# Side-chain swaps in a minibinder for a PqqD family protein

The binder covers a surface with two parts: a group of strands bearing hydrophobic, polar and acidic side chains, and a neighbouring stretch of loop and helix rich in leucine and aspartate. This surface belongs to a PqqD family protein from Phyllobacteriaceae, and the sequence used here may be one domain of it.

Target sequence: MILSSRFALASDNIVSESFDGEFVVVDLTFGKYFSFSDSGNVIWQAVSSGLSAAELLGVDQSKNPLLAVSEVEAFVLRLLEAGLIVERADTEGAADGLADSLREQLQNAAEKPDIQVFDDLADLFLADPIHDVEEPAGWPVVRPT

Starting binder, 72 residues: SAAAARKRPNPTPRNRRINKFVGLILVNPVRDMLDRNGGTDAEYRRLRRLRRRVERGDDFYEIFEQLVYMIQ

Here is the predicted structure of the unmutated complex.
């Protein structure tokens, strides 16, 4: 069940950084980058830190009308479909303080969970098929000698 | 609007912030590649200059194009 599942970043090519609670995620394989709505940032932080969506929402799941369980589940599915996360089999929970902090941020969110995809850099990464890095982990092609 | 995007339209305040963050994110992987492959002093100086341009909010697409070119 998606809400109880735990996830990790899909590969070393998925790079996520936070700037004042706002995340940007870059997929170095395809030259795509992603940003989120305010609630999307909170869900991303929870999921990328190993919390399930159920742990994030807690027992009082629907105090913010914008964050119905179905909206949260749909957002996590979009992260999966975008290739940003993969399911992992980890039964250990994250620290309780993290879930409480993020849950407060969700309660105060003004936007539904959403993701924006930017692909205007993709052409730079796909210029030469022989330099395709989709199979090898890590960075684009090593510079020629 | 999409057709005009070939020249990169003036970004909204949000898009300018996102573009800056993407540039900063890419600097570290380029540095790691230079470290692994024995980057020259000139390459490290070029990377530092590109980082400063990102921090100033210069044209993101041009900067990113140069960062990707350094890797290839």
């Amino acid at each position: 069940m998606i809400l109880s599942s735990r996830f990790a970043l899909a590969s070393d090519n998925i790079v996520s950084e936070s700037f004042d609670g706002e995340f940007v995620v870059v997929d170095l394989t395809f030259g795509k980058y992603f940003s989120f709505s305010d609630s999307g940032n909170v869900i991303w932080q929870a999921v990328s830190s190993g919390l399930s969506a159920a742990e994030l929402l807690g027992v009082d799941q629907s105090k913010n009308p914008l964050l119905a369980v179905s909206e949260v589940e749909a957002f996590v599915l979009r992260l999966l479909e975008a290739g940003l996360i993969v399911e992992r089999a980890d039964t250990e929970g994250a620290a309780d303080g993290l879930a409480d902090s993020l849950r407060e941020q969700l309660q105060n969110a003004a936007e539904k969970p959403d993701i924006q995809v930017f692909d205007d850099l993709a052409d730079l990464f796909l210029a030469d098929p022989i330099h395709d890095v989709e199979e090898p982990a890590g960075w684009p092609v090593v510079r020629p000698t | 609007s999409a057709a005009a995007a070939r020249k990169r339209p003036n970004p909204t305040p949000r898009n300018r912030r996102i573009n800056k963050f993407v540039g900063l994110i890419l600097v570290n992987p380029v540095r790691d590649m230079l470290d692994r492959n024995g980057g020259t002093d000139a390459e490290y100086r070029r990377l530092r200059r590109l980082r400063r341009r990102v921090e100033r909010g210069d044209d993101f697409y041009e900067i990113f194009e140069q960062l990707v070119y350094m890797i290839q």

At the start, binder helix 2 lies across the strands, meeting target residues that include Phe19, Val24, Val26 and Tyr33. Binder helix 4 covers the target's Leu121, Leu124 and Phe125.

All the structures and outcomes described here are computed predictions, and none comes from an experiment. Each design is made from the best one so far, called the parent, and is compared with it.

1. What does F64A do in binder helix 4? Result: the design is expected to be a weaker binder. In the parent, Phe64 rests against the target's Leu121, while the alanine version cannot be placed reliably on the target. A lone methyl group is probably too small to cover this hydrophobic spot.

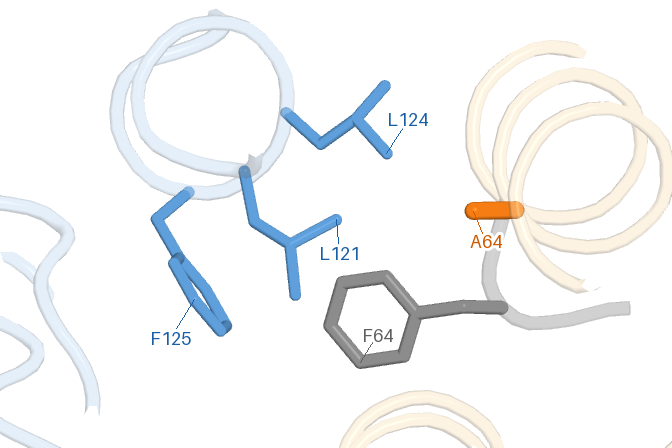
F64A near target Leu121, Leu124 and Phe125, with the old side chain in gray, the new one in orange and target residues in blue. Dashes in these pictures mark polar contacts in a single prediction; some don't hold up in repeat predictions, and the text doesn't count them.

2. How does Y61A/F64G, both in helix 4, compare? Result: a weaker binder is expected, and the parent stays. Binder Tyr61 and Phe64 normally meet target Leu124 and Leu121, respectively, and without their rings no dependable pose emerges. Lost hydrophobic contact is a plausible cause, as is glycine's tendency to loosen a helix, but the swaps cannot be judged separately.

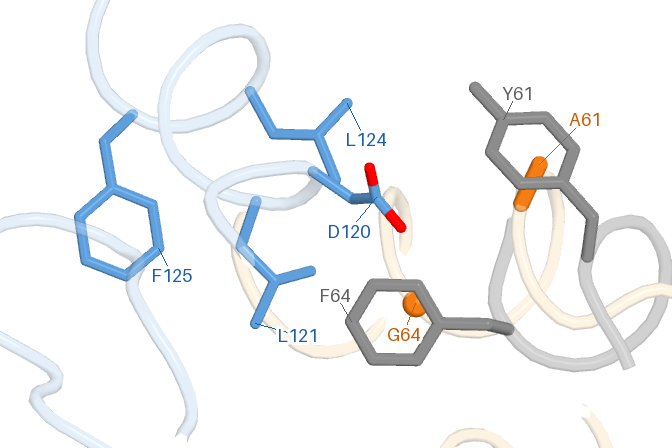
Y61A and F64G beside target Asp120, Leu121, Leu124 and Phe125.

3. What happens with V22F/F60Y, in helices 2 and 4? Result: this is expected to be a weaker binder than the parent. Binder Val22 sits against target Val26 and Tyr33, while Phe60 only grazes target Tyr33 and Leu121. The variant's placement is uncertain. A ring at position 22 may crowd the strands, although the new hydroxyl at position 60 could also contribute.

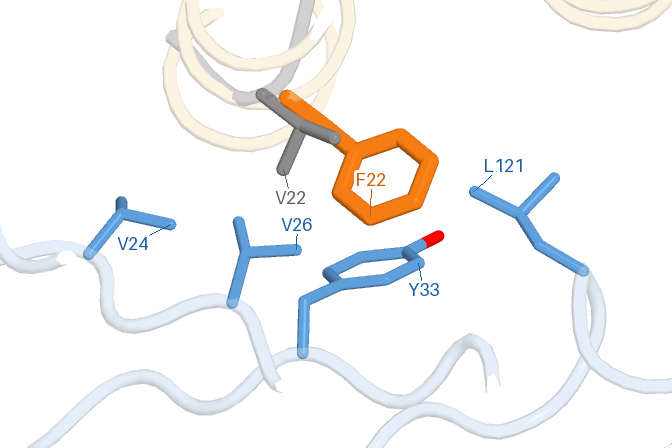
V22F laid onto the parent's pose, among target Val24, Val26, Tyr33 and Leu121.

4. What about I25L/I71M, also in helices 2 and 4? Result: the design is expected to be a stronger binder and becomes the parent. Binder Leu25 keeps the isoleucine's contacts with target Val15, Glu17, Val24 and Val26, and trades Phe19 for Ser16. Where Ile71 brushed target Trp139, Met71 settles against target Leu28. The pose shifts, bringing binder Asn15 onto target Phe118 and binder Val22 onto target Val24. Both swaps stay hydrophobic but change shape, and either could improve the fit.

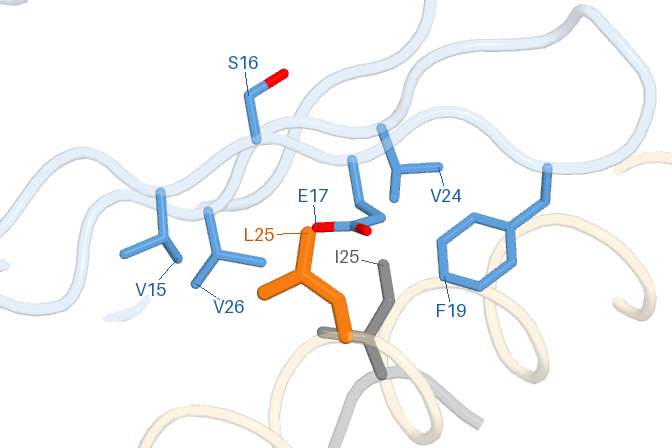
I25L with target Val15, Ser16, Glu17, Phe19, Val24 and Val26.

5. How does R46L/L67I, in helices 3 and 4, fare? Result: it is expected to be a far weaker binder. Neither Arg46 nor Leu67 has a lasting contact with the target in the parent, yet the variant finds no convincing pose. The contacts do not explain this outcome, though an effect on the binder's own fold is possible.

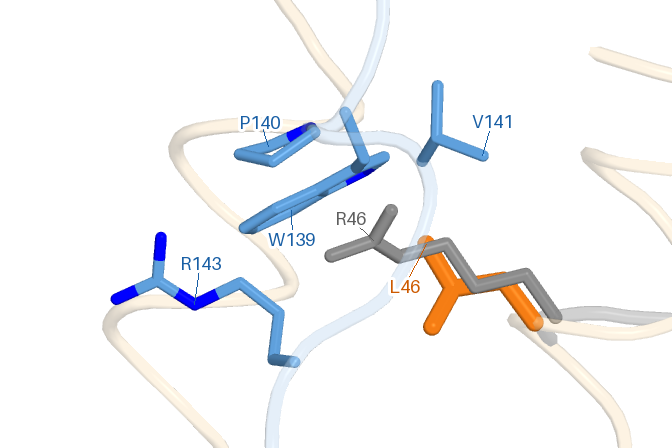
R46L overlaid on the parent's pose, with target Trp139, Pro140, Val141 and Arg143.

6. What comes of A3L/L24M, in helices 1 and 2? Result: the expectation is a much weaker binder. In the parent, Ala3 lightly touches target Asp123 and Leu24 leans on target Phe19. The new design has no reliable placement. A larger hydrophobic group may sit poorly beside the aspartate, or flexible methionine may cover the ring less well.

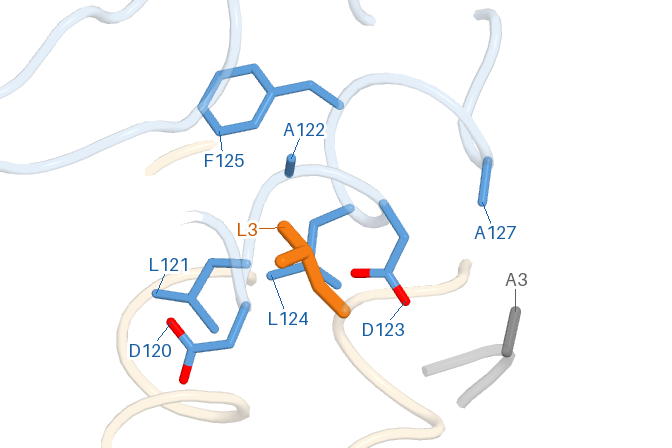
A3L superimposed on the parent's pose, near target residues including Asp120, Asp123 and Leu124.

7. What is the effect of V68A in helix 4? Result: this design is expected to be a far weaker binder. The parent's Val68 presses against target Phe125, and with alanine the complex is no longer modelled with confidence. Since this is the only swap, it suggests that valine's branched side chain provides important cover for that ring.

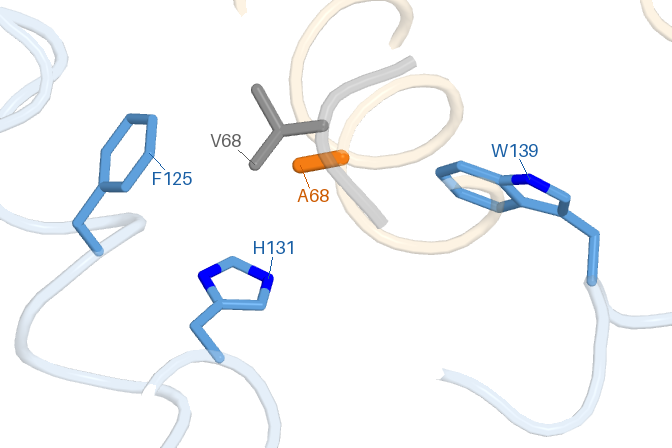
V68A laid onto the parent's pose, with target Phe125, His131 and Trp139.

8. Where does R14T, in helix 2, lead? Result: a much weaker binder is expected. Binder Arg14 forms hydrogen bonds with target Ser35 and Gln116 and with the backbone of Phe36. The threonine version has no well-defined pose. Threonine can also form hydrogen bonds, but it is probably too short to reach these partners.

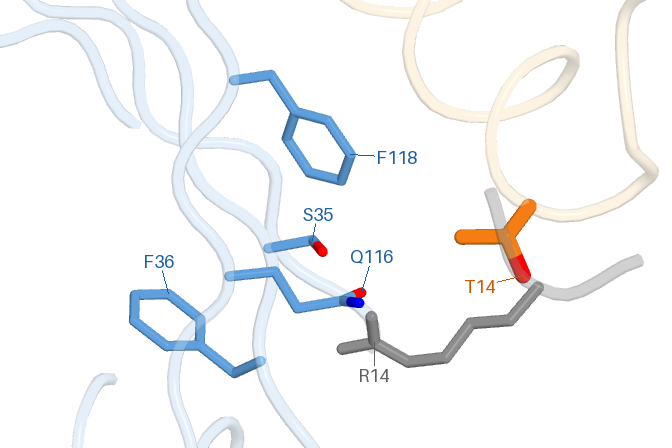
R14T beside target Ser35, Phe36, Gln116 and Phe118.

9. What does F21K/Y69F do in helices 2 and 4? Result: the pair is expected to make a weaker binder. Like the phenylalanine before it, binder Lys21 touches target Phe19 and Val24, and it turns a simple contact with Glu22 into a salt bridge. However, Phe69 loses the tyrosine's contact with target Trp139, and the pose shifts. Binder Ile18 gains target Val24 but leaves Ser35, while binder Arg14 loses its hydrogen bonds to target Ser35 and Phe36. These losses may outweigh the new charge pair.

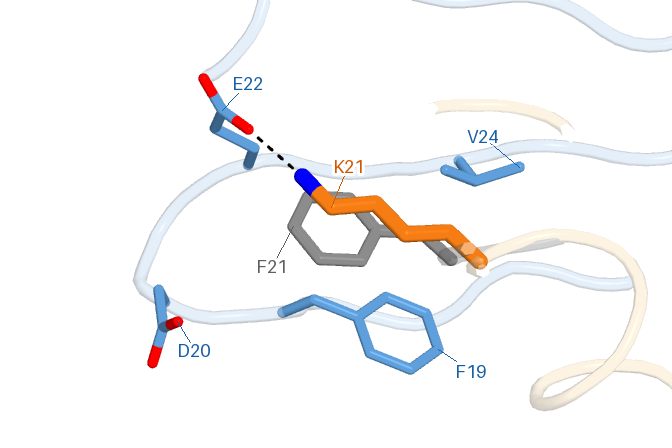
F21K with target Phe19, Asp20, Glu22 and Val24.

10. How does V22Y/R46M, in helices 2 and 3, compare? Result: it is expected to be a far weaker binder. The parent's Val22 nestles among target Val24, Val26 and Tyr33, whereas Arg46 has no regular partner on the target. No trustworthy pose remains after the swaps. Together with design 3, this suggests that position 22 lacks room for a ring, though neither design changes it alone.

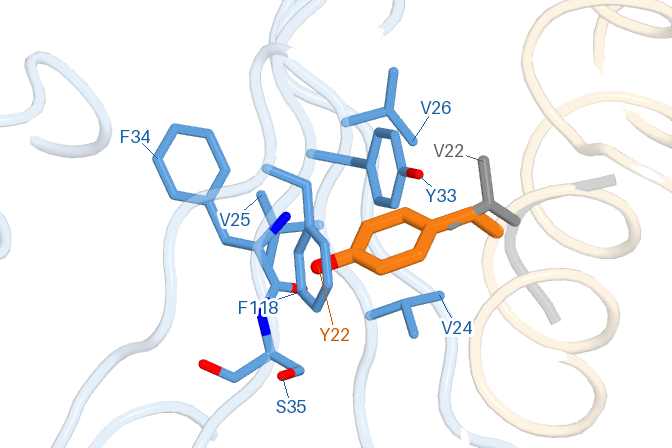
V22Y overlaid on the parent's pose, among target residues including Val24, Val26 and Tyr33.

11. What happens with F64Y in helix 4? Result: the design is expected to be a much weaker binder. In this parent, Phe64 lies against target Leu121 and Phe125, and adding a hydroxyl leaves the binder's position unresolved. The extra length may cause crowding, or the polar group may be buried without a hydrogen-bond partner.

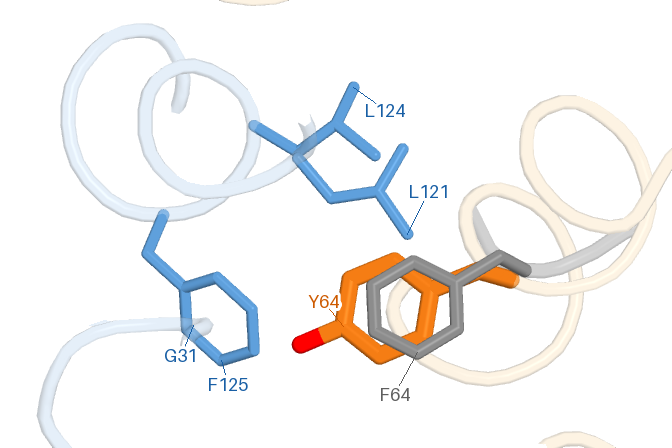
F64Y superimposed on the parent's pose, with target Gly31, Leu121, Leu124 and Phe125.

12. What about L25F in helix 2? Result: a far weaker binder is expected. Binder Leu25 fits against target Val15, Ser16, Glu17, Val24 and Val26, but the phenylalanine version cannot be placed with confidence. Both isoleucine and leucine are accommodated here, so the likely problem is the size and flat shape of the ring.

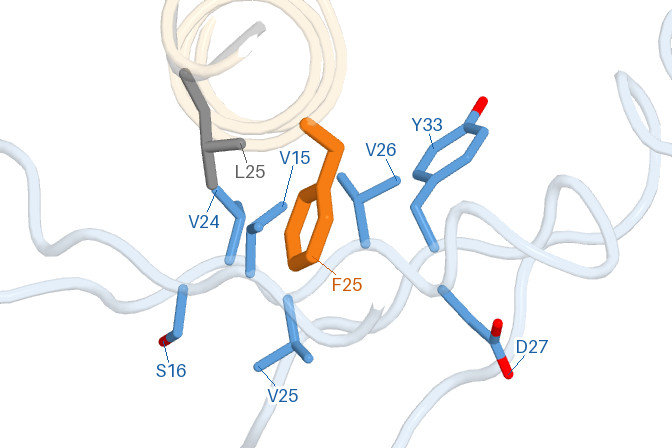
L25F laid onto the parent's pose, near target residues including Val15, Ser16, Val24 and Val26.

13. How does I18K, in the same helix, fare? Result: this swap is expected to give a much weaker binder. Binder Ile18 is tucked against target Tyr33, Ser35 and Phe118, and lysine yields no dependable pose. Replacing a branched hydrocarbon with a charged chain probably costs close packing and forces the charge away from water.

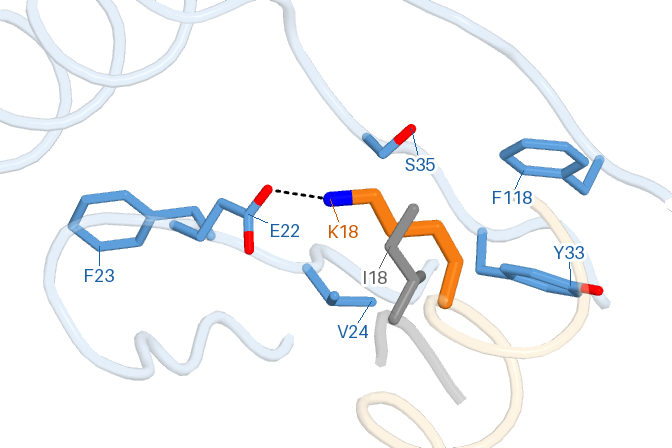
I18K among target residues including Tyr33, Ser35 and Phe118.

14. What comes of N15E/F21N, both in helix 2? Result: the design is expected to be a stronger binder, and both swaps carry forward. Binder Glu15 gives up the asparagine's contact with target Phe118, which binder Arg8 now touches from its loop. The smaller Asn21 still meets target Phe19 and Val24 but no longer Glu22, and binder Arg14 loses its hydrogen bond to target Gln116. The contacts do not clearly explain the gain, and neither swap can take the credit alone.

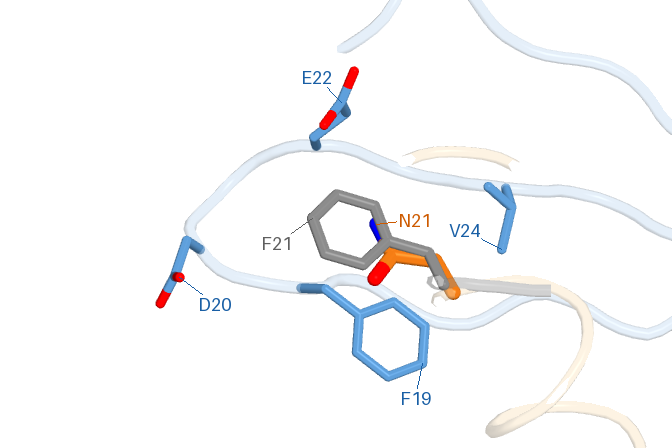
F21N beside target Phe19, Asp20, Glu22 and Val24.

15. What is the effect of L24F/R46E, in helices 2 and 3? Result: predicted binding is about the same, so the parent is kept. The pose shifts, but binder Phe24 rests on target Phe19 as leucine did. Position 46 makes no lasting target contact with either charge. Both positions appear to allow some variation, at least in this combination.

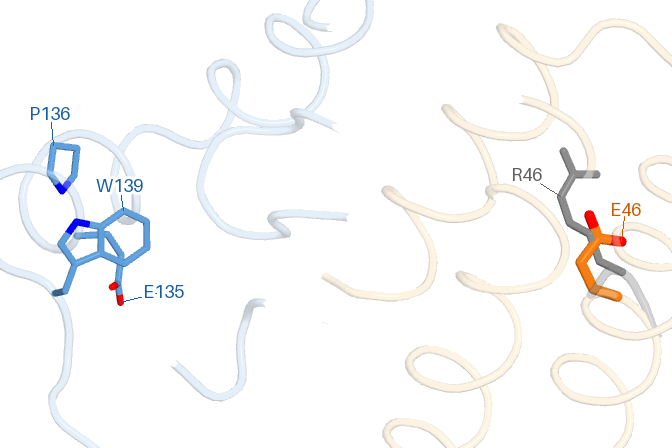
R46E with target Glu135, Pro136 and Trp139.

16. What does F64V do in helix 4? Result: the design is expected to be a far stronger binder and becomes the parent. Phe64 touched only target Leu121 in the preceding parent, whereas Val64 meets both Leu121 and Leu124. Elsewhere, binder Asn28 gains a hydrogen bond to target Glu17, and binder Met71 leaves target Leu28. Given the alanine, glycine and tyrosine designs, this site seems to suit a medium-sized hydrophobic group that fills the space without crowding it.

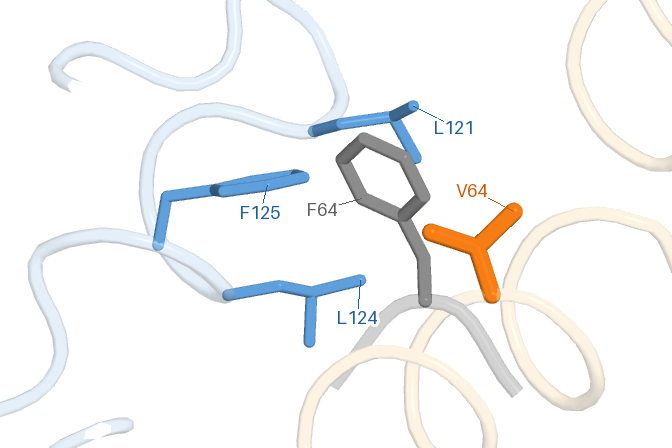
F64V near target Leu121, Leu124 and Phe125.

17. How does N21R/N28D, both in helix 2, compare? Result: a weaker binder is expected, and the parent stands. Binder Arg21 keeps the contacts with target Phe19 and Val24 and adds a salt bridge to Glu22. Binder Asp28 loses the hydrogen bond to target Glu17, plausibly because like charges repel. Binder Ala3 and Arg6 gain contacts with target Asp123 and Asp119, but binder Arg17 and Val22 lose close packing with target Glu22 and Val24, respectively. As in design 9, an added salt bridge does not ensure a better design.

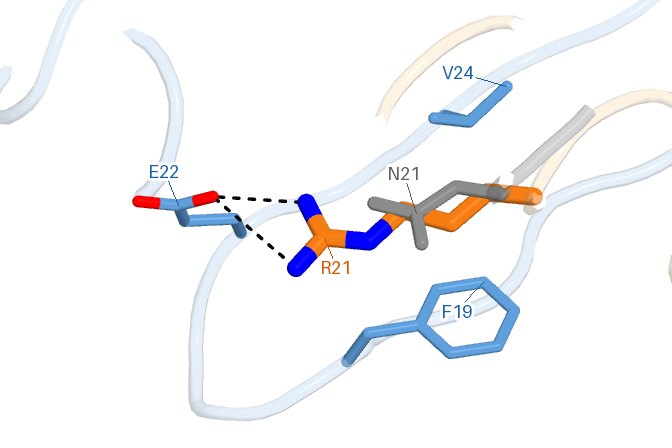
N21R with target Phe19, Glu22 and Val24.

The best overall is design 16, which carries N15E/F21N/I25L/F64V/I71M. It is expected to be a far stronger binder than the start, and its interface is modelled with confidence.

Final sequence: SAAAARKRPNPTPRERRINKNVGLLLVNPVRDMLDRNGGTDAEYRRLRRLRRRVERGDDFYEIVEQLVYMMQ

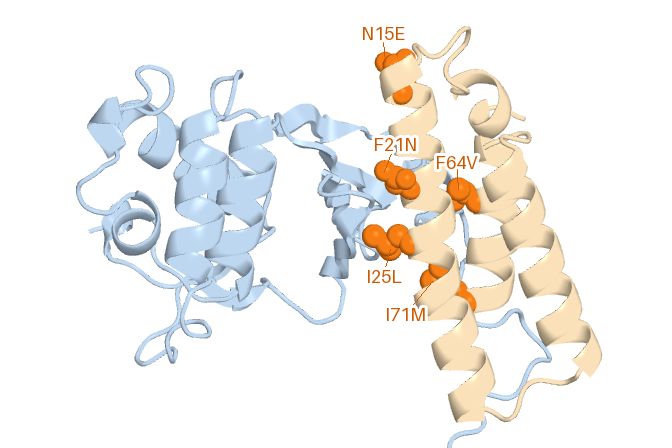
The whole final complex, with the target in pale blue, the binder in pale orange and side chains that differ from the start as orange spheres.

What does this target want from a binder? Over the strands, the predictions favor branched hydrophobic side chains on binder helix 2: Ile18 against target Tyr33 and Phe118, and Val22 and Leu25 against target Val24 and Val26. They also favor a long hydrogen-bond donor at binder position 14, where arginine reaches target Ser35, the Phe36 backbone and, in the final design, Glu22. Binder Arg17 pairs with that glutamate too, while neutral Asn21 and Asn28 are preferred to arginine and aspartate when changed together.

On binder helix 4, the predictions favor valine at positions 64 and 68, covering the target's Leu121, Leu124 and Phe125. Binder Phe60 and Tyr61 add aromatic contact with that patch, and Tyr69 meets target Trp139.

The single swaps argue against alanine at binder position 64 or 68, tyrosine at 64, phenylalanine at 25, lysine at 18 and threonine at 14. Paired swaps add more tentative warnings against a ring at 22, a positive charge at 21 and a negative charge at 28. At the center of this interface, the predictions favor hydrophobic side chains of closely matched size over extra bulk.